Shaping a nanobody against the sulfurtransferase TusA

The surface of TusA that this nanobody covers is mostly helical, with a loop alongside, and it mixes hydrophobic side chains with polar and charged ones.

Target sequence: MNFDVELNTLGMQCPVPIVKTAKKMKELQIGQVLKVISDDEGIKEDMPAWCKTTGNEFLGLEESGGQYTVYVKKVVG

Starting binder sequence: QLQLVESGGGLVQAGGSMRLSCAASRNIELFVVGWHRQAPGKQRELVAKIFLASSGYADSVKGRFTISRDNTKNTVYLQMNSLKVEDTAVYYCAALDAEDGQTYWGQGTQVTVSS

This is the structural model for those sequences.
Amino acid sequence: MNFDVELNTLGMQCPVPIVKTAKKMKELQIGQVLKVISDDEGIKEDMPAWCKTTGNEFLGLEESGGQYTVYVKKVVG
Amino acid sequence: QLQLVESGGGLVQAGGSMRLSCAASRNIELFVVGWHRQAPGKQRELVAKIFLASSGYADSVKGRFTISRDNTKNTVYLQMNSLKVEDTAVYYCAALDAEDGQTYWGQGTQVTVSS
């Protein structure tokens, strides 16, 4: 999946991947896609919930070998 | 700026139950909210936390304590069951703003478990 910015959160546990996502999203322009890499199983539920709460778009999640790759699109300024 | 007010503490017999409430002055959906406790002569320890869809517990309380939230009331709860004398402590609510990393603390509420 195409993306504009990558954020690596491997080795970090809830809530850190979401906290870093929120901070990074402030640096993005509306329409840009953030790729987030995590090994925290909680991100599978937390990232969709974060997107629903903030109004940003959850584009998808890929899982391989205990790693999760999540794509989110900045929709709200 | 966020204010947190704990309530629900008091005296309870061992084996009993108690529910603590942490009322926030505004929406806390994007905060990491946790209950911490400090027993006399001990360091403050995290007991339970909740963030979005995730929750976590200290080993000493797993299966006995449940953290939950009601976003319509900006309130987080700690349901404490099968209480032990060792659970006696001041319980503090803390909220970490996921956006800027700022942490806010309540004043604490005393829980005393008698044998």

All structures and binding changes here are computed, and none is confirmed by measurement. Numbering runs sequentially along each chain and follows no antibody scheme.

At the start, the binder's CDR1 loop meets target P15, T53 and T54. CDR2 covers target C14, P15, I18 and the helical face from E45 to W50, while CDR3 reaches target K26. Every mutation is in the binder, and each mutant is compared with the parent sequence, the best design so far.

Would L30I with S54A strengthen how the binder grips the target?

Prediction: No, it weakens the grip. In the parent, binder L30 rests against target T53 and T54, and binder S54 hydrogen-bonds to target D46. The mutant cannot be placed reliably. Alanine's lack of a hydroxyl may matter, but so may isoleucine's different branching.

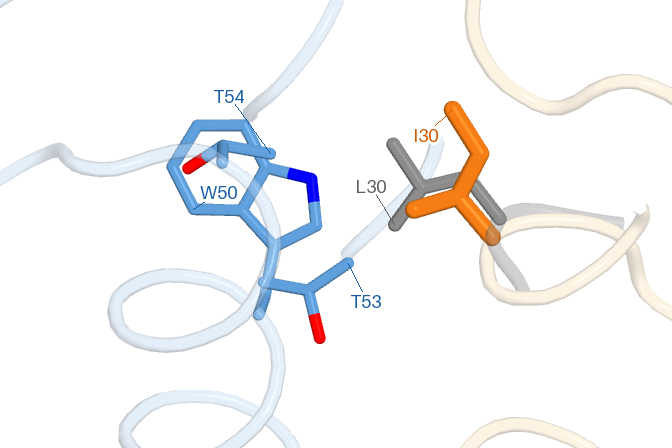
L30I is overlaid on the parent's pose near target W50, T53 and T54, with the old side chain gray, the new one orange and target residues blue. Here and below, any dashes link polar atoms that lie close in one sampled model; some don't hold up in repeat predictions, and the text doesn't count them.

Relative to the parent sequence, would E99D be expected to raise or lower binding?

Prediction: Neither; binding likely stays about the same. Glutamate and aspartate at this CDR3 position both form a salt bridge with target K26, so the shorter acid apparently still reaches.

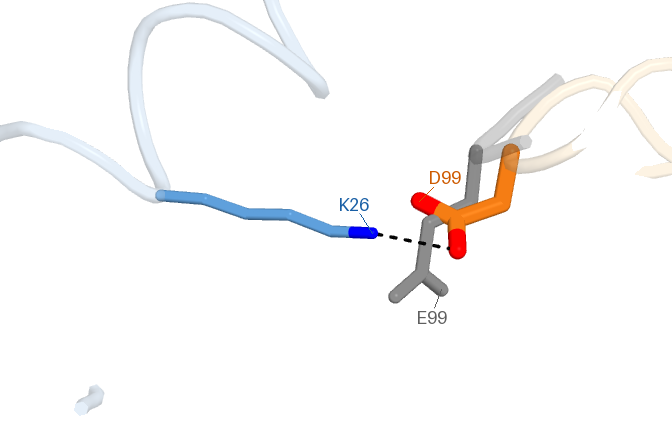
E99D is shown beside target K26.

Before S54M goes on an order sheet, does it hurt binding?

Prediction: Yes, binding suffers. Binder S54 holds target D46 through both backbone and side-chain hydrogen bonds, whereas the mutant finds no convincing position. Methionine is longer and has no hydroxyl, which probably makes it a poor neighbour for a carboxylate.

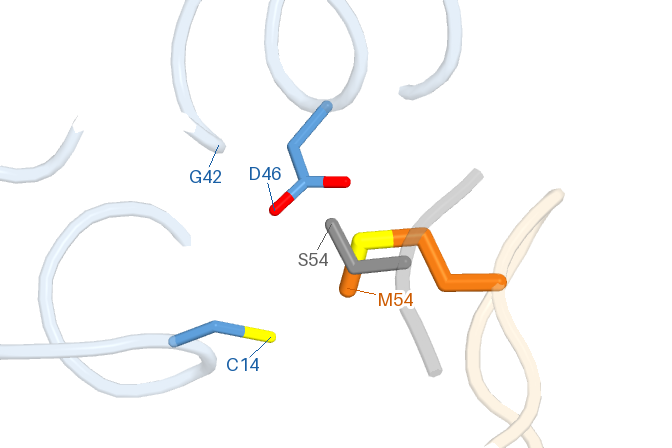
S54M is shown with target C14, G42 and D46.

Can you tell me whether V32F, A53K and S54T together improve or worsen binding?

Prediction: They improve it greatly, and this mutant becomes the parent sequence. Binder F32 touches target C14 as well as P15. Binder K53 adds target A49 to its E45 contact and keeps its backbone bond to D46. Binder T54 retains the side-chain bond to target D46, loses the backbone one, and nestles against G42 and D46. Binder L52 lets go of target I18. Fuller packing along the helix may explain the gain, though no single mutation can claim it.

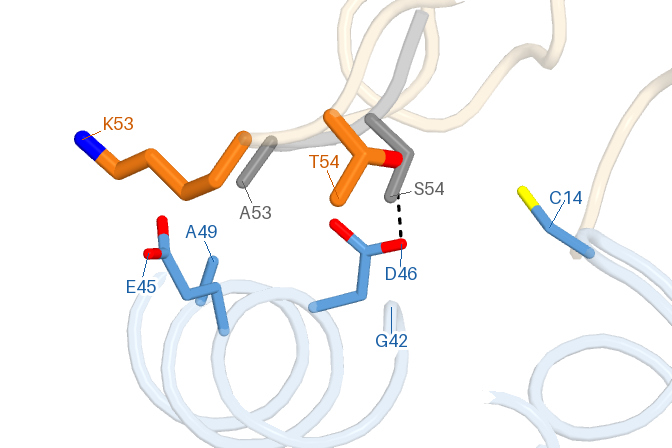
A53K and S54T are shown with target G42, E45, D46 and A49.

Would L52I, A98T and D100P tighten the grip?

Prediction: No, they weaken it severely. Binder L52 lies against target D46, A49 and W50, and isoleucine misses D46. In CDR3, T98 firms up a faint contact with target V19, but P100 loses aspartate's light touch on target K23, and binder E99 loses a hydrogen bond to target W50. Either loop could be responsible.

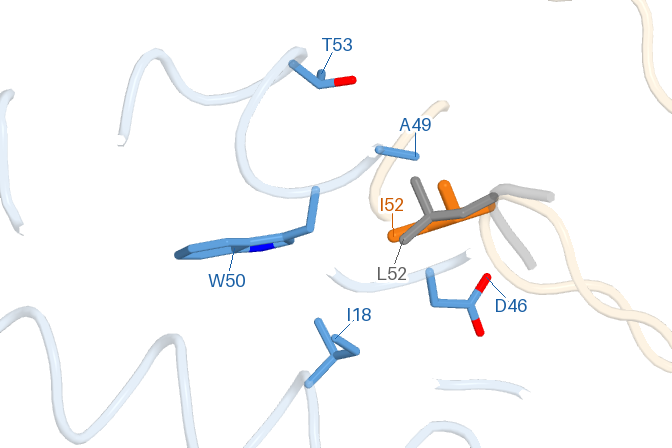
L52I is shown with target D46, A49 and W50.

Should L30Y, F32L and L52K raise or lower binding relative to the parent?

Prediction: Lower it sharply, most likely. The parent's three hydrophobic side chains cover target T53 and T54, C14 and P15, and D46, A49 and W50, respectively. No dependable complex emerges for the mutant. Burying lysine's charge by target A49 and W50 is one plausible cost.

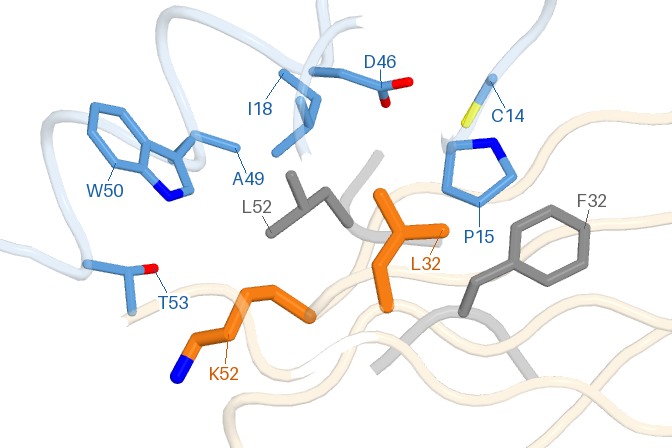
F32L and L52K are shown with target C14, P15, D46, A49 and W50.

Does the combination of F32H, F51H and D100S hurt binding?

Prediction: Yes, badly. Binder F32 and F51 both lean on target C14 and P15, with F51 also reaching I18, while binder D100 only grazes target K23. The mutant's placement is uncertain. Two histidines may be too polar for this hydrophobic patch.

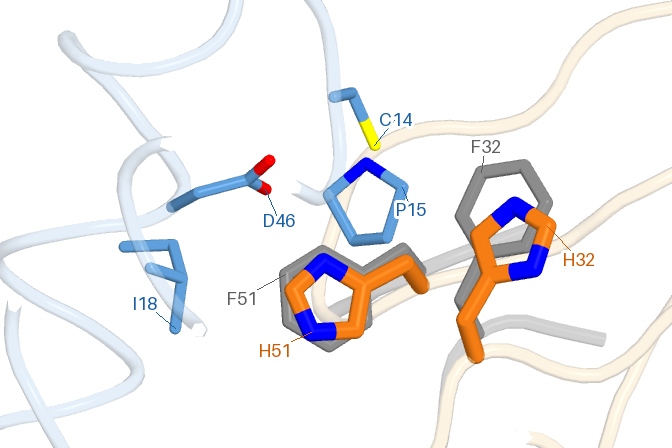
F51H and F32H are shown with target C14, P15 and I18.

Does F32S improve or worsen binding?

Prediction: It improves it greatly, and the mutant becomes the parent sequence. Serine keeps the contact with target P15 but gives up C14, whose backbone now forms a hydrogen bond with binder K49. Removing the ring plausibly makes room for that bond. The earlier gain may therefore have come despite F32.

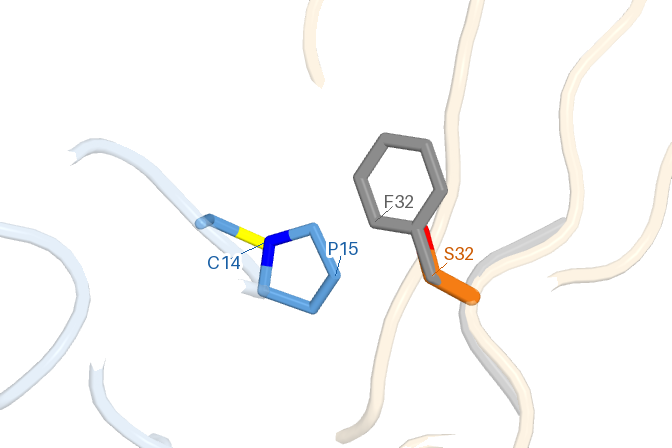
F32S is shown beside target C14 and P15.

Would L30N with T54K strengthen the binder's hold?

Prediction: No, the hold is far weaker, and the mutant has no trustworthy fit. Asparagine puts a polar amide where leucine meets target T53 and T54. Lysine removes the hydroxyl from binder T54, which in this parent bonds to target D46 through both side chain and backbone. An opposite charge may be no substitute for that compact fit.

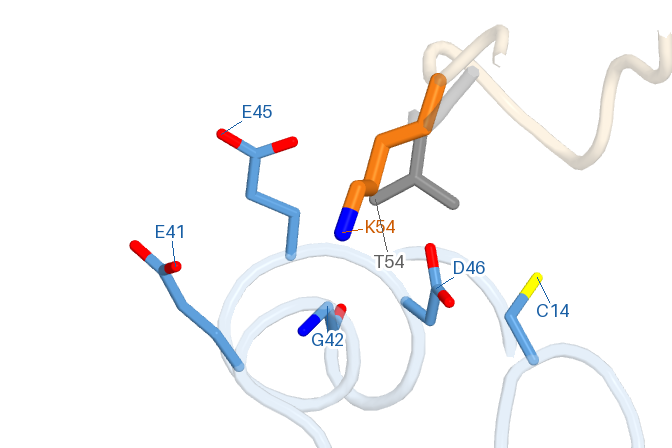
T54K is shown with target G42, E45 and D46.

Would S32L with T54S be expected to raise or lower binding?

Prediction: Lower it, most likely by a lot. Binder L32 still touches target P15, but the bond from binder K49 to target C14 disappears, as might be expected from added bulk. Binder S54 keeps both hydrogen bonds to target D46, yet trades threonine's packing against G42 and D46 for a contact with C14.

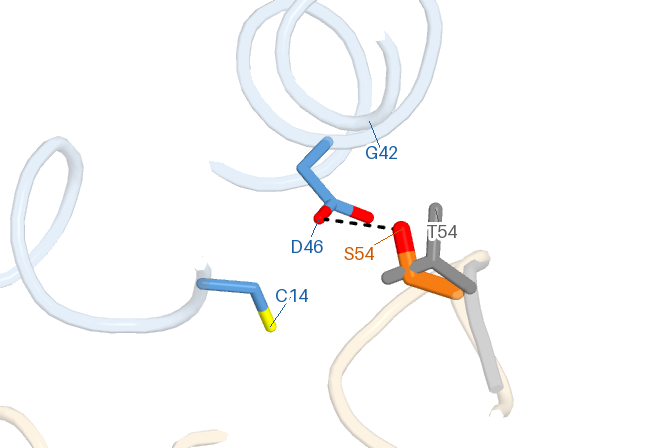
T54S is shown with target C14, G42 and D46.

Before a mutant with E29H, F51H and E99Y is ordered, do these changes hurt binding?

Prediction: Yes, binding suffers heavily. In the parent, binder E29 hydrogen-bonds to target T53, binder F51 covers target C14, P15 and I18, and binder E99 bonds to target K26 and W50. With all three loops altered and no reliable structure, the cause cannot be narrowed down.

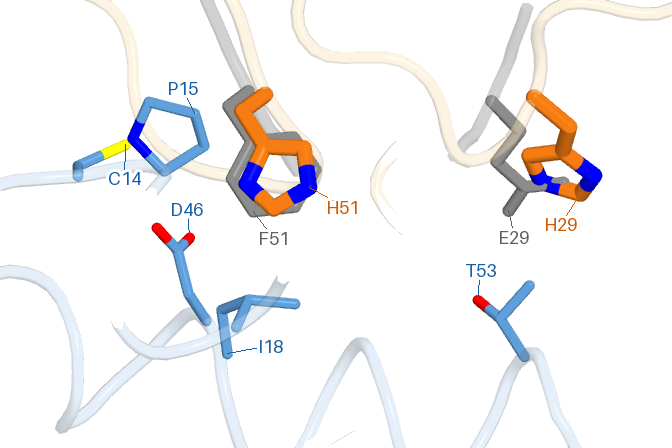
F51H and E29H are shown with target C14, P15, I18 and T53.

Can you tell me whether K53L with T54S improves or worsens binding?

Prediction: It worsens it greatly. Leucine keeps lysine's contacts with target E45, D46 and A49. Serine still bonds to target D46 and adds a bond to the G42 backbone, but lacks threonine's packing, and binder E29 loses its bond to target T53. Threonine's methyl group may matter, as may lysine's charge near two target acids.

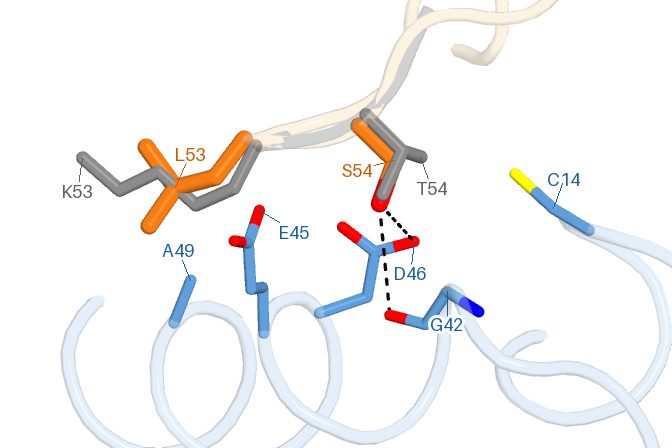
T54S and K53L are shown with target G42, E45, D46 and A49.

Would E99D strengthen the grip of the present parent?

Prediction: No, binding stays roughly where it was, and the mutation is not kept. Aspartate retains the backbone bond to target K26 and exchanges the W50 hydrogen bond for a K26 salt bridge. Binder L96 settles against target P15 and binder D100 gains a backbone bond to target K23, while binder E29 loses its bond to target T53. These shifts seem to cancel.

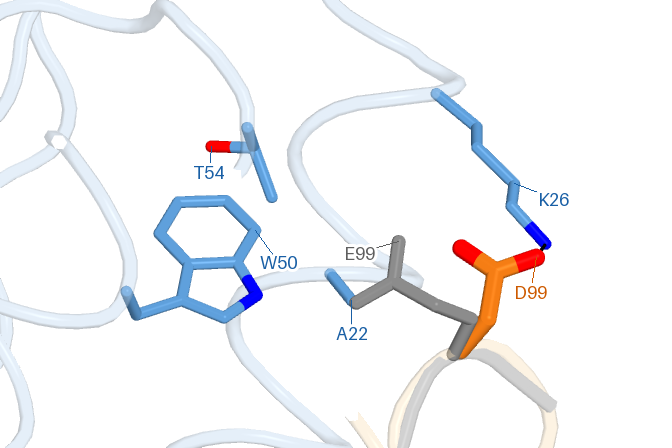
E99D is shown with target A22, K26 and W50.

Compared with the parent, would L52I with T103R raise or lower binding?

Prediction: Lower it steeply, most likely. Isoleucine again misses target D46, which binder F51 now touches, and binder L30 slips off target T54. Neither side chain at CDR3 position 103 makes lasting contact with the target. Suspicion thus falls on isoleucine's branching next to the backbone, although the mutation is not tested alone.

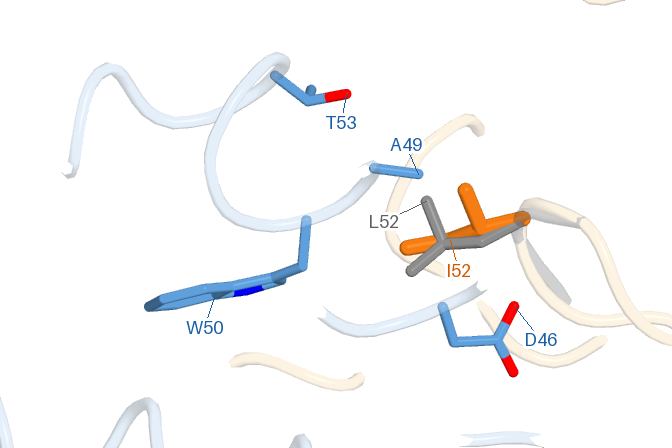
L52I is shown with target D46, A49, W50 and T53.

Does F51L with D100E hurt binding?

Prediction: Yes, severely. Leucine reaches the same target residues as phenylalanine: C14, P15 and I18. Binder E100 gains a salt bridge to target K26 and binder A98 meets target V19, but binder E29 and E99 lose their bonds to target T53 and W50, respectively. The contacts do not readily explain so large a drop.

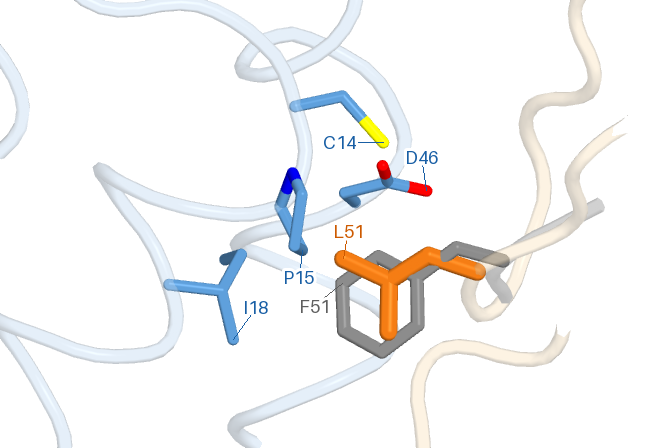
F51L is shown with target C14, P15 and I18.

Is binding improved or worsened by L30Y with E99F?

Prediction: It is much worse, with no well-defined complex. Tyrosine may be too bulky for leucine's place against target T53 and T54. Phenylalanine cannot reproduce glutamate's hydrogen bond to target W50, and it removes a negative charge near K26.

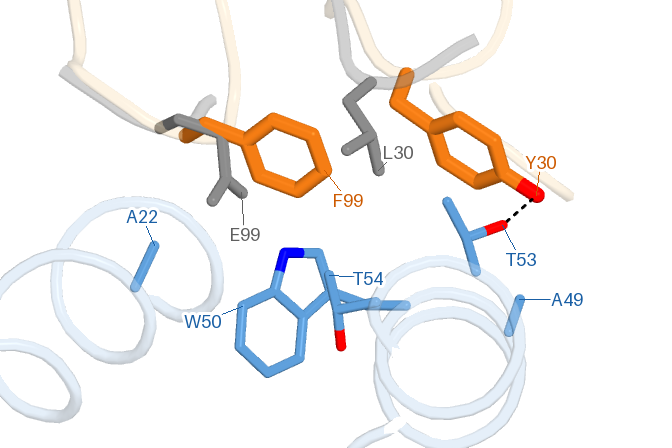
E99F and L30Y are shown with target W50, T53 and T54.

Would L96I with E99D strengthen how the binder grips the target?

Prediction: Yes, it strengthens binding, and this mutant becomes the parent sequence. In CDR3, L96 only brushes target P15 and V19, whereas I96 sits firmly against P15. Binder D99 again swaps the target W50 bond for a K26 salt bridge, binder D100 bonds to target K23, and binder E29 loses its bond to target T53. Since E99D alone is neutral, L96I appears to make the difference, perhaps jointly with it. The contacts do not show why, as E99D alone gives much the same set.

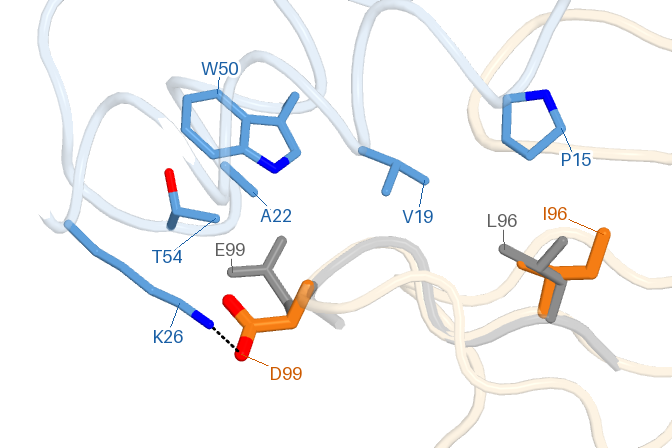
E99D and L96I are shown with target P15, V19, K26 and W50.

Would S32F, K53L and S55T be expected to raise or lower binding?

Prediction: Lower it greatly, most likely. Binder F32 spreads from target P15 onto C14 and I18, apparently crowding its neighbours: binder K49 loses its bond to target C14, and binder F51 leaves target C14 and P15 for D46. Binder L53 only skims target E45, losing A49 and the D46 backbone bond. Binder position 55 has no stable contact either way.

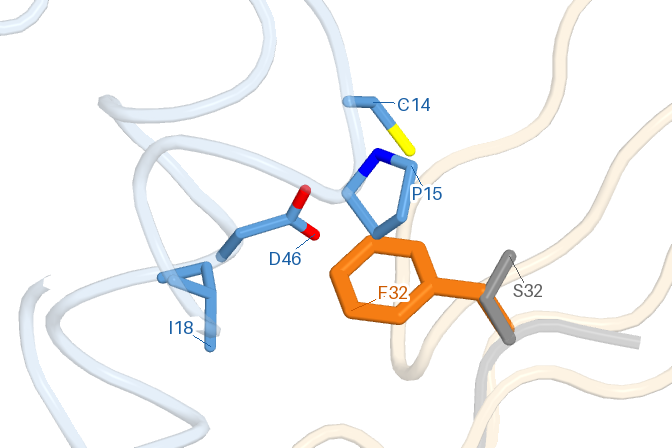
S32F is shown with target C14, P15 and I18.

The best design overall carries V32S, A53K, S54T, L96I and E99D. It is predicted to bind far better than the starting binder, and its interface is modelled with confidence.

Final binder sequence: QLQLVESGGGLVQAGGSMRLSCAASRNIELFSVGWHRQAPGKQRELVAKIFLKTSGYADSVKGRFTISRDNTKNTVYLQMNSLKVEDTAVYYCAAIDADDGQTYWGQGTQVTVSS

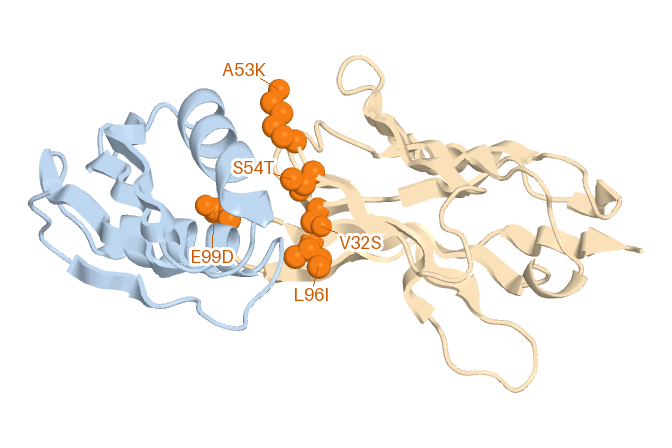
The whole final complex shows the target in pale blue and the binder in pale orange, with side chains that differ from the start as orange spheres.

What does this target want from a binder?

The predictions favor an interface centred on CDR2. They prefer binder F51 over the hydrophobic patch of target C14, P15 and I18, and leucine at binder 52 against target D46, A49 and W50. Binder 53 suits lysine alongside target E45, and binder 54 suits threonine, which offers target D46 both a hydroxyl and close packing.

Around that core, they favor a small serine at binder 32, which seems to let binder K49 reach the target C14 backbone, and leucine at binder 30 against target T53 and T54. In CDR3, they favor isoleucine at 96 against target P15 and an acid at 99 facing target K26.

They argue against bulk at binder 32 and against losing the hydroxyl at binder 54. Replacing binder L30, F51, L52 or K53, or returning binder T54 to serine, also looks unfavorable, although that evidence comes entirely from mutants with more than one change.